A glutamate, its charge set beside a largely nonpolar stretch of helices, marked the site used in this design run. The target was the activation region of a bacterial vitamin B12 dependent methionine synthase, and the binder was a 63-residue miniprotein.

Target sequence: MVQTYKPEKEECMPDKRIFLARAGAKYSTLARDQLIKKINSLFLEAYDQIDPVVWYSFFEKSELPKELIPDTFENVGKITIFLSTLGKKIDMLIEYYSDSGKTFESLIVDSWASESLEKLNENVDRKFREQFGAGTMRFSPGYGNVDMRMNKYIVERLLRADQVKVLESGVMIPRKTTTCMIGWLSV

Starting binder sequence: MREEFEFDGERFVQSFDDKNAELIELLGEIFNETDDPVFKRILFRVLVKLAETRPGIRIRRVR

Here is the predicted structure of the unmutated complex.
């Protein structure tokens, strides 16, 4: 049975950043402070634009096609598969800056969003490990023996996540979207 | 950087589009000064992408 939940935005916040102003720095402190303030403002803007969603389900390994099973899951009986996305609005913000000729701003938002998605995945991972105990590292299609095009099977057949489109290549839209598999060793 | 030259009896100027040089330098300083691993990863991705942008060569007629 597929389940869906909407994480709190705080679950997608990368670990806190600390900017240290160095007294007596060789370079202009004002220019650096202004750039840091702009970067922080872009982080806050990006954070405001995320709309996180997670789909997940639990499977017996025997229920899944062989092509989806990582070689590293030999001693695994049960598998969690989850799909996480930051939603389309963060993609639109990145595109807005890119289309406006604001390449720096686009790159900052894009890079922050990648960190945000990873933080969400870490938190989702931790919740399942609290439930199931010892498991494999998170595995995504596109690595090892599992083709990235298996993303289409996961999204459309297993999780039926209608907010996520999968291109022929296995690339997912919205772009800040991840599929993850965890194999459980204790159950 | 600007260089003038003559071709076919007309004068031209060649210039490089150097718009990212100052930004890359400042981002590099911030990158070296921060101890926050998340912020370093963010800045590194941005620095790599900006460094891939080369100054453009622009040629225009000079009167």
């Amino acid at each position: 049975m597929v389940q869906t939940y909407k994480p709190e935005k705080e679950e997608c916040m990368p670990d806190k950043r600390i900017f240290l102003a160095r007294a007596g720095a060789k370079y202009s402190t004002l220019a650096r402070d202004q750039l840091i303030k702009k970067i922080n403002s872009l982080f806050l803007e990006a954070y405001d634009q995320i709309d996180p969603v997670v789909w997940y389900s639990f499977f017996e390994k025997s229920e899944l096609p062989k092509e989806l099973i990582p070689d590293t899951f030999e001693n695994v009986g049960k598998i969690t598969i989850f799909l996480s996305t930051l939603g389309k609005k963060i993609d639109m913000l990145i595109e807005y800056y890119s289309d406006s000729g604001k390449t720096f701003e686009s790159l900052i938002v894009d890079s922050w969003a990648s960190e945000s998605l990873e933080k969400l995945n870490e938190n989702v991972d931790r919740k399942f490990r609290e439930q199931f105990g010892a498991g494999t590292m998170r595995f995504s299609p596109g690595y090892g023996n599992v083709d990235m095009r298996m993303n289409k099977y996961i999204v459309e057949r297993l999780l039926r996540a209608d907010q996520v489109k999968v291109l022929e290549s296995g690339v997912m839209i919205p772009r800040k979207t991840t599929t993850c598999m965890i194999g459980w060793l204790s159950v | 950087m600007r260089e003038e030259f003559e071709f076919d009896g007309e004068r031209f100027v060649q210039s490089f589009d150097d718009k990212n040089a100052e930004l890359i330098e400042l981002l590099g300083e911030i990158f070296n000064e921060t101890d926050d691993p998340v912020f370093k990863r963010i800045l590194f991705r941005v620095l790599v992408k900006l460094a891939e942008t080369r100054p453009g060569i622009r040629i225009r007629r000079v009167r």

Every structure and every verdict on binding came from prediction, not measurement.

In the starting model, the binder's first helix lay against target Ala31, Arg32, Leu35 and Ile36, and its second ran from target Phe104 to that glutamate, Glu115. Each round applied mutations to the best design so far, called the baseline.

## Round 1: Val46

Isoleucine in place of Val46 seemed to diminish predicted affinity sharply. On the binder's second helix, the valine had nestled against target Phe104, Leu107 and Ile108, whereas the variant could not be placed reliably on the target. Isoleucine is just one carbon larger, which suggested that this nonpolar hollow had little room to spare.

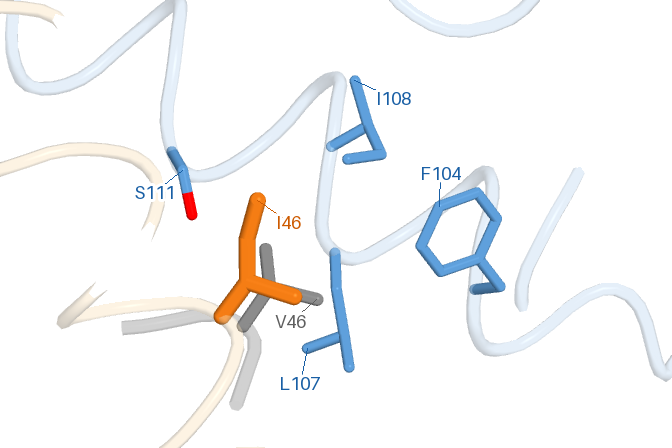
Isoleucine (orange) in place of binder Val46 (gray), with target Phe104, Leu107, Ile108 and Ser111 in blue. Here and below, any dashes link polar atoms that lie close in one sampled model; a bond that most other predictions lack is treated as absent in the text.

## Round 2: Arg41

The variant with histidine in place of Arg41 behaved as a severely compromised binder in the prediction. The arginine, also on the second helix, had rested against target Glu115 and formed a salt bridge with it. No dependable bound arrangement emerged for the variant, perhaps because histidine is shorter and mostly uncharged.

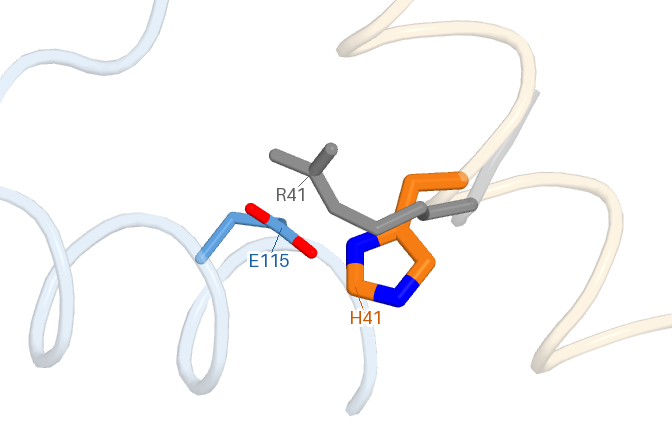
Histidine in place of binder Arg41, with target Glu115.

## Round 3: Arg41 again

With leucine in place of Arg41, predicted binding was worse than that of the baseline. Leucine still lay against target Glu115 but could not pair with its charge, and binder Arg45 lost its hydrogen bonds and packing with target Ser111. Taken with the histidine result, this pointed to a need for a long, positive side chain.

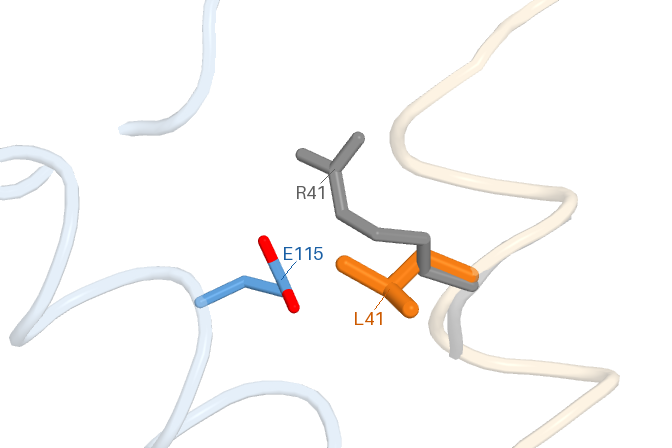
Leucine in place of binder Arg41, with target Glu115.

## Round 4: Ile42

With leucine in place of Ile42, the modelled grip on the target was far looser than before. From the second helix, the isoleucine had fitted among target Phe43, Ser111, Trp112 and Glu115, its backbone hydrogen-bonded to Ser111. The variant had no trustworthy placement. These side chains are isomers that branch at different carbons, so shape probably mattered as well as hydrophobicity.

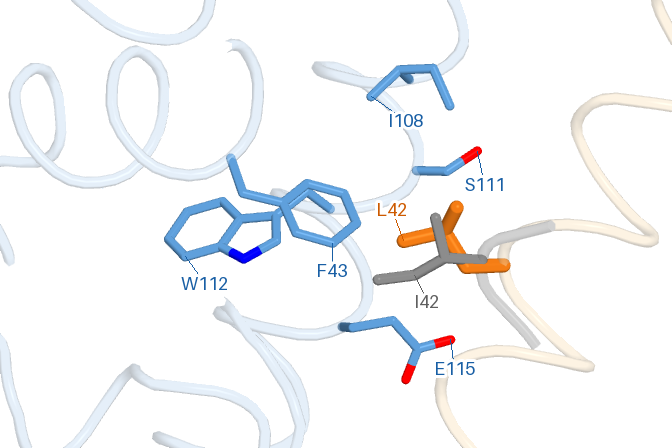
Leucine in place of binder Ile42, with target Phe43, Ile108, Ser111, Trp112 and Glu115.

## Round 5: Glu25, Glu33 and Ile42

Aspartate in place of Glu25, leucine in place of Glu33 and valine in place of Ile42 gave a variant predicted to bind much more weakly than the baseline. On the first helix, Glu25 had only grazed target Tyr27, while Glu33 had leaned on target Arg22 and formed a salt bridge with target Arg32.

The new complex was too uncertain to interpret. Leucine could not keep that charge pair, and valine may have underfilled the space at position 42, but no single mutation could be blamed.

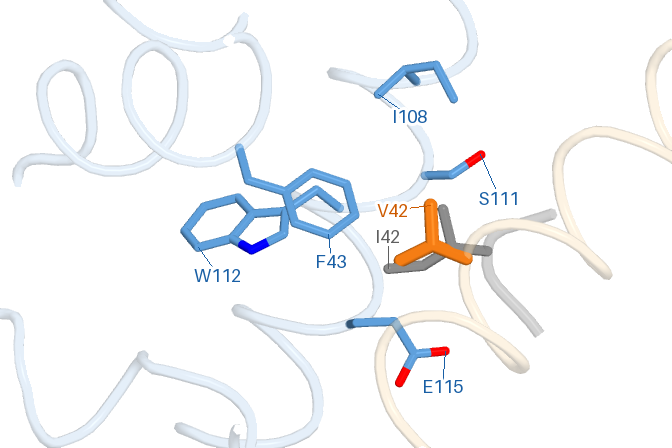
Valine in place of binder Ile42, with target Phe43, Ile108, Ser111, Trp112 and Glu115.

## Round 6: Glu33, Arg45 and Val46

Aspartate in place of Glu33, with tyrosines in place of Arg45 and Val46, seemed to diminish computed affinity greatly. Arg45, on the second helix, had hydrogen-bonded to the side chain and backbone of target Ser111 and paired with target Glu115. The variant found no convincing position. Possible causes included the lost positive charge, a bulky ring in the valine's hollow and a shorter reach toward target Arg32.

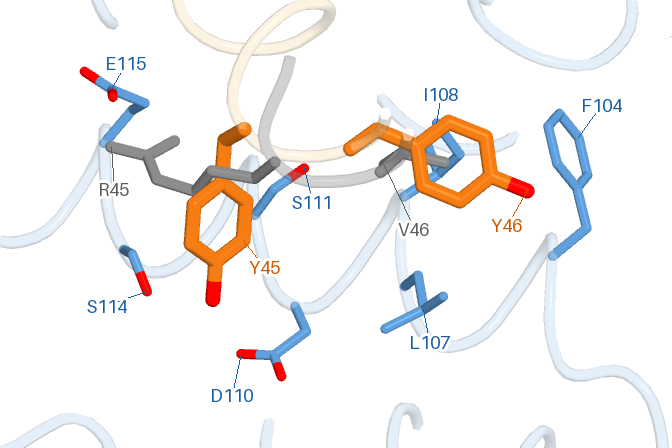
Tyrosines in place of binder Arg45 and Val46, with target residues including Phe104, Leu107, Ser111 and Glu115.

## Round 7: Asp36

The variant with serine in place of Asp36 behaved as a greatly improved binder in the prediction and became the baseline. In the loop between the helices, the aspartate had lain against target Arg17 and hydrogen-bonded to its backbone. Serine merely brushed target Leu20, so the contacts did not explain the gain. One possibility was that removing a negative charge near target Asp15 relieved repulsion.

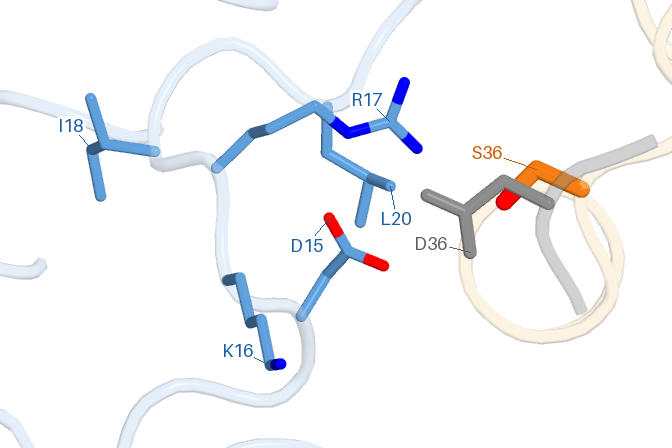
Serine in place of binder Asp36, with target Asp15, Lys16, Arg17, Ile18 and Leu20.

## Round 8: Val46 again

With asparagine in place of Val46, expected binding was far worse than that of the new baseline. The variant's location on the target was unresolved. Burying an amide against target Phe104, Leu107 and Ile108 would cost hydrogen bonds to water that those side chains cannot replace. This position therefore appeared to need a residue both compact and nonpolar.

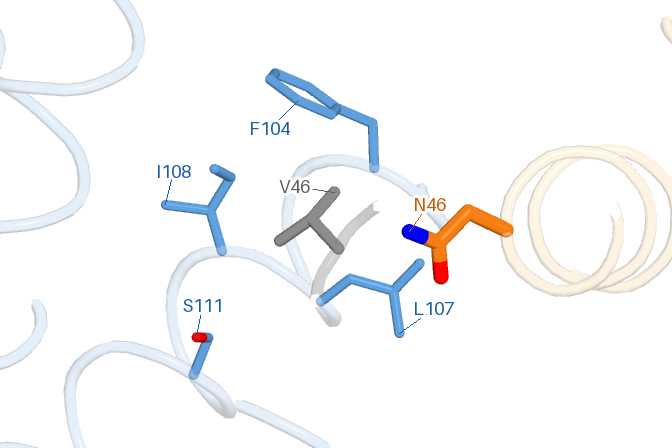
Asparagine in place of binder Val46, overlaid on the baseline's pose, with target Phe104, Leu107, Ile108 and Ser111.

## Round 9: Arg45

With histidine in place of Arg45, the predicted grip was looser than before. Histidine stayed against target Ser111 but lacked the arginine's hydrogen bonds to it and the salt bridge to target Glu115. The binder shifted, and its Ile42 lost the backbone hydrogen bond to Ser111. New contacts with target Ala31 and Asp15 apparently did not make up for this polar network.

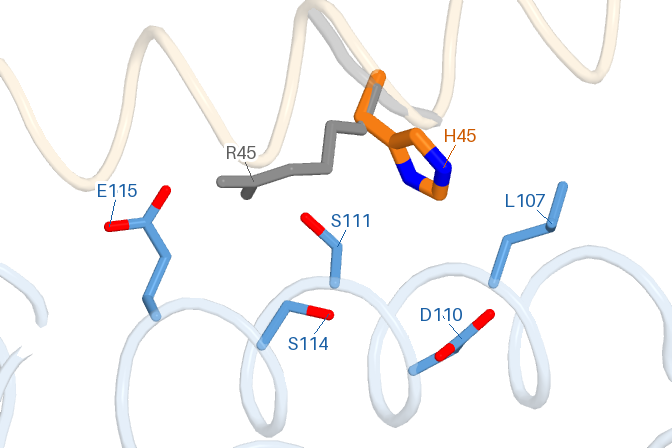
Histidine in place of binder Arg45, with target Leu107, Asp110, Ser111, Ser114 and Glu115.

## Round 10: Leu50

Set against the baseline, the variant with isoleucine in place of Leu50 was computed to bind more weakly. This second-helix leucine had rested on target Leu107, which isoleucine scarcely reached. Branching nearer the backbone may have spoiled the fit, even though the shifted binder picked up contacts with target Ala31, Ala25 and Asp15.

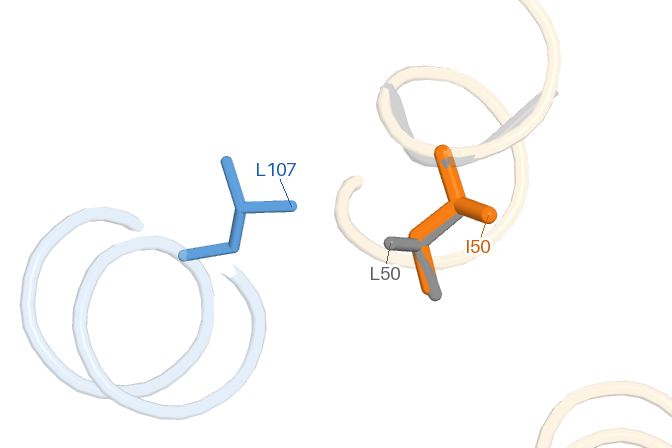
Isoleucine in place of binder Leu50, with target Leu107.

## Round 11: Leu27

Tyrosine in place of Leu27 seemed to leave predicted affinity about intact, and it was not kept. The first-helix leucine had touched target Leu35 and Phe104, whereas tyrosine held only Phe104. The binder moved, giving up some packing by its Leu23, Leu26 and Phe39.

In exchange, binder Leu26 met target Ala31, binder Asp35 formed a salt bridge with target Arg17, and binder Ser36 hydrogen-bonded to target Asp15. The gains and losses plausibly cancelled.

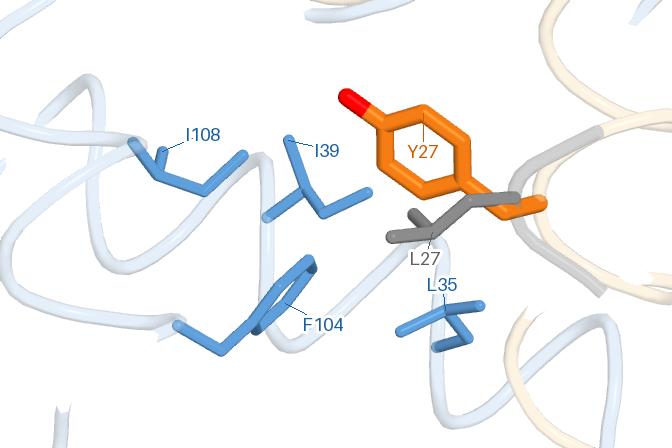
Tyrosine in place of binder Leu27, with target Leu35, Ile39, Phe104 and Ile108.

## Round 12: Thr34, Phe39 and Leu50

The variant with isoleucine in place of Thr34, aspartate in place of Phe39 and phenylalanine in place of Leu50 behaved as a compromised binder in the model. In the loop, isoleucine lacked the threonine's hydrogen bond to the backbone of target Arg22. On the second helix, Phe39 had lain against target Ala21, Ile39 and Phe43. Aspartate instead touched target Leu20 and bonded to the Ala21 backbone, but sat near the like charge of target Asp15.

The binder shifted, its Phe50 reaching target Thr103 as well as Leu107, and its Glu33 pairing with target Arg22. Repulsion and lost aromatic packing may have outweighed such gains, although the mutations were not tested separately.

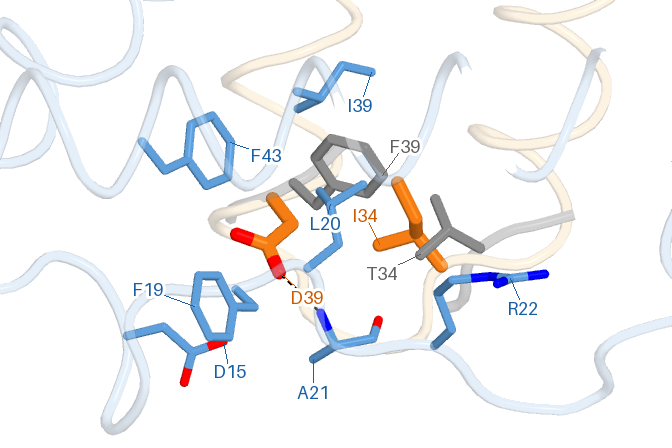
Aspartate in place of binder Phe39 and isoleucine in place of Thr34, with target residues including Asp15, Ala21, Arg22 and Phe43.

## Round 13: Thr53

With valine in place of Thr53, predicted binding was better than that of the baseline, and the mutation was carried forward. The threonine, on the second helix, had no lasting contact with the target. Valine, which has a methyl where threonine has a hydroxyl, settled against target Thr103.

As the binder shifted, packing was lost between its Phe39 and target Ile39 and between its Arg45 and target Glu115. The contacts gained with target Ala31, Arg17 and Asp15 had also appeared in round 11 without net benefit, so the valine's own nonpolar contact was a plausible source of the improvement.

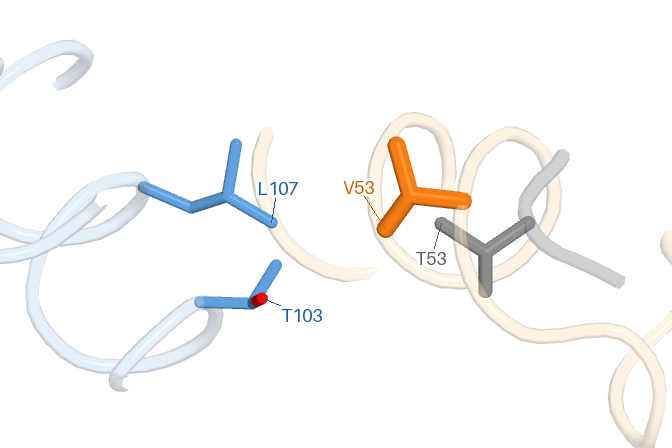
Valine in place of binder Thr53, with target Thr103 and Leu107.

## Round 14: Phe39

With leucine in place of Phe39, the computed grip was looser than before. In this baseline the ring had spanned target Asp15, Phe19, Leu20 and Phe43, while leucine reached Ile18 and Phe43. Binder Arg45 regained its packing against target Glu115, but the broad, flat ring probably filled the space between the target's loop and helix better than leucine could.

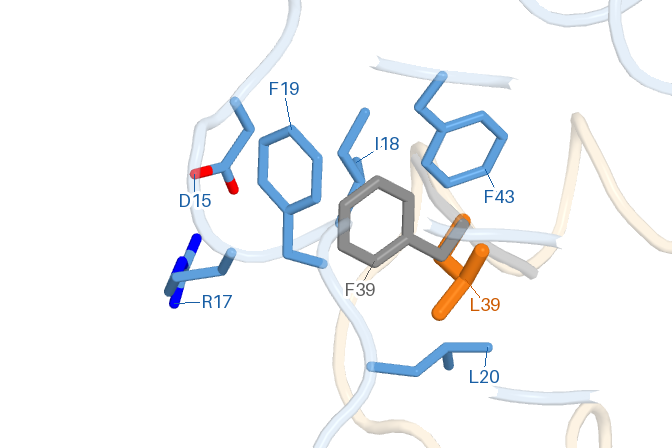
Leucine in place of binder Phe39, with target residues including Asp15, Ile18, Phe19, Leu20 and Phe43.

## Round 15: Glu29, Ile30 and Val38

With glutamine in place of Glu29, leucine in place of Ile30 and alanine in place of Val38, variant and baseline were predicted to bind about equally, and the baseline stood. On the first helix, glutamine gave up a salt bridge to target Arg32, and leucine kept target Leu35 and Ile36 but lost Leu20 and Arg32. On the second, alanine kept target Pro14 but lost Asp15 and Glu115.

Some hydrogen bonding to target Ser111 also disappeared. The contacts did not explain why so many losses were tolerated.

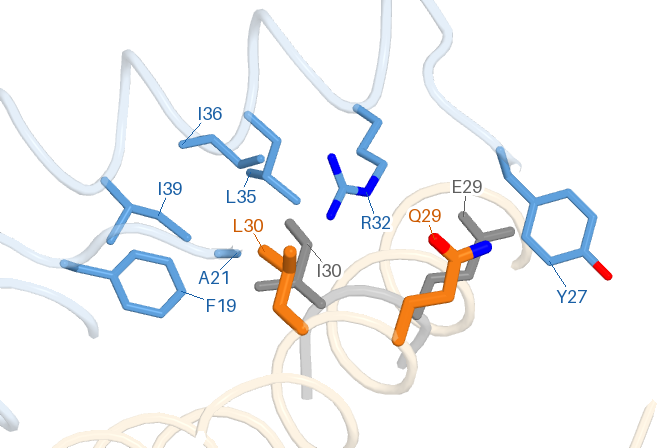
Leucine in place of binder Ile30 and glutamine in place of Glu29, with target residues including Arg32, Leu35 and Ile36.

## Round 16: Asp8, Leu26 and Asn32

Glutamate in place of Asp8, proline in place of Leu26 and arginine in place of Asn32 seemed to enhance predicted affinity, and all three entered the baseline. Binder positions 8, in a loop, and 32, on the first helix, made no consistent target contact before or after. Proline met target Ala31, Arg32 and Leu35 just as leucine had.

Proline lacks a backbone amide hydrogen and often disrupts helices, yet the modelled first helix accommodated it. The contacts revealed neither the reason for the gain nor the mutation responsible.

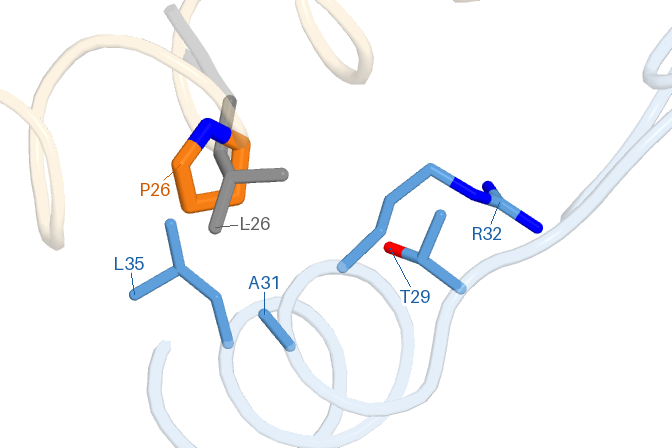
Proline in place of binder Leu26, with target Thr29, Ala31, Arg32 and Leu35.

## Round 17: Asp18

The variant with glutamate in place of Asp18 behaved as roughly equivalent to the baseline in the prediction and was not adopted. Neither acid engaged the target steadily from this first-helix position. Elsewhere, binder Phe39 traded target Asp15 and Phe19 for Ala21 and Ile39, and binder Ser36 lost its hydrogen bond to Asp15. The outcome was consistent with a conservative change away from the interface.

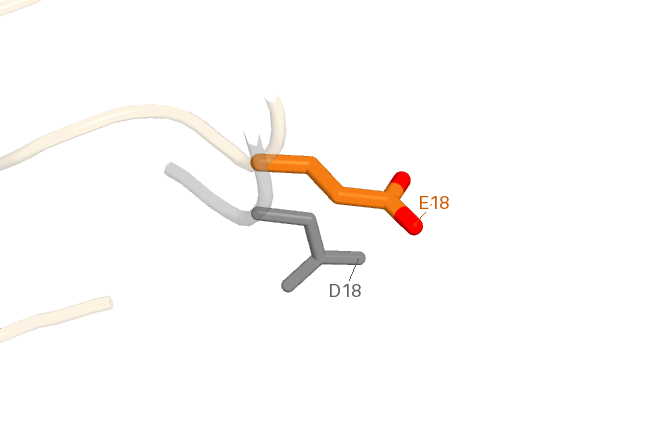
Glutamate in place of binder Asp18, with no target residue near enough to show.

## What the predictions favored

The best design came from round 16 and was predicted to bind far better than the start. It carried glutamate in place of Asp8, proline in place of Leu26, arginine in place of Asn32, serine in place of Asp36 and valine in place of Thr53.

Final binder sequence: MREEFEFEGERFVQSFDDKNAELIEPLGEIFRETDSPVFKRILFRVLVKLAEVRPGIRIRRVR

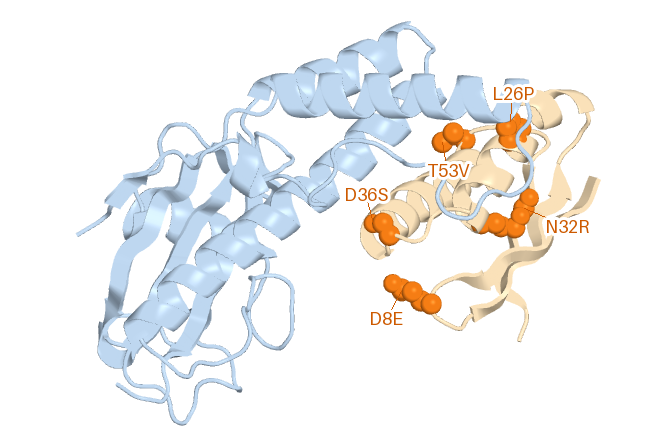
The final complex, with the target in pale blue, the binder in pale orange and the side chains changed from the start as orange spheres.

The predictions favored a closely fitted nonpolar face on the binder's second helix: an aromatic ring at 39 against target Phe43, isoleucine at 42 beside target Trp112, valine at 46 among target Phe104, Leu107 and Ile108, leucine at 50, and valine at 53 reaching target Thr103. Alongside it, they favored long, positive arginines at 41 and 45 to pair with target Glu115, and small, neutral serine over aspartate at loop position 36.

The first helix covered the patch around target Leu35 with nonpolar residues at 23, 26, 27 and 30 and offered Glu33 to target Arg32. It appeared more tolerant of change at positions 26 to 30. The changes to avoid, by these predictions, were replacing either interface arginine, removing the ring at 39, moving the side-chain branch at 42 or 50, and adding bulk or polarity at 46.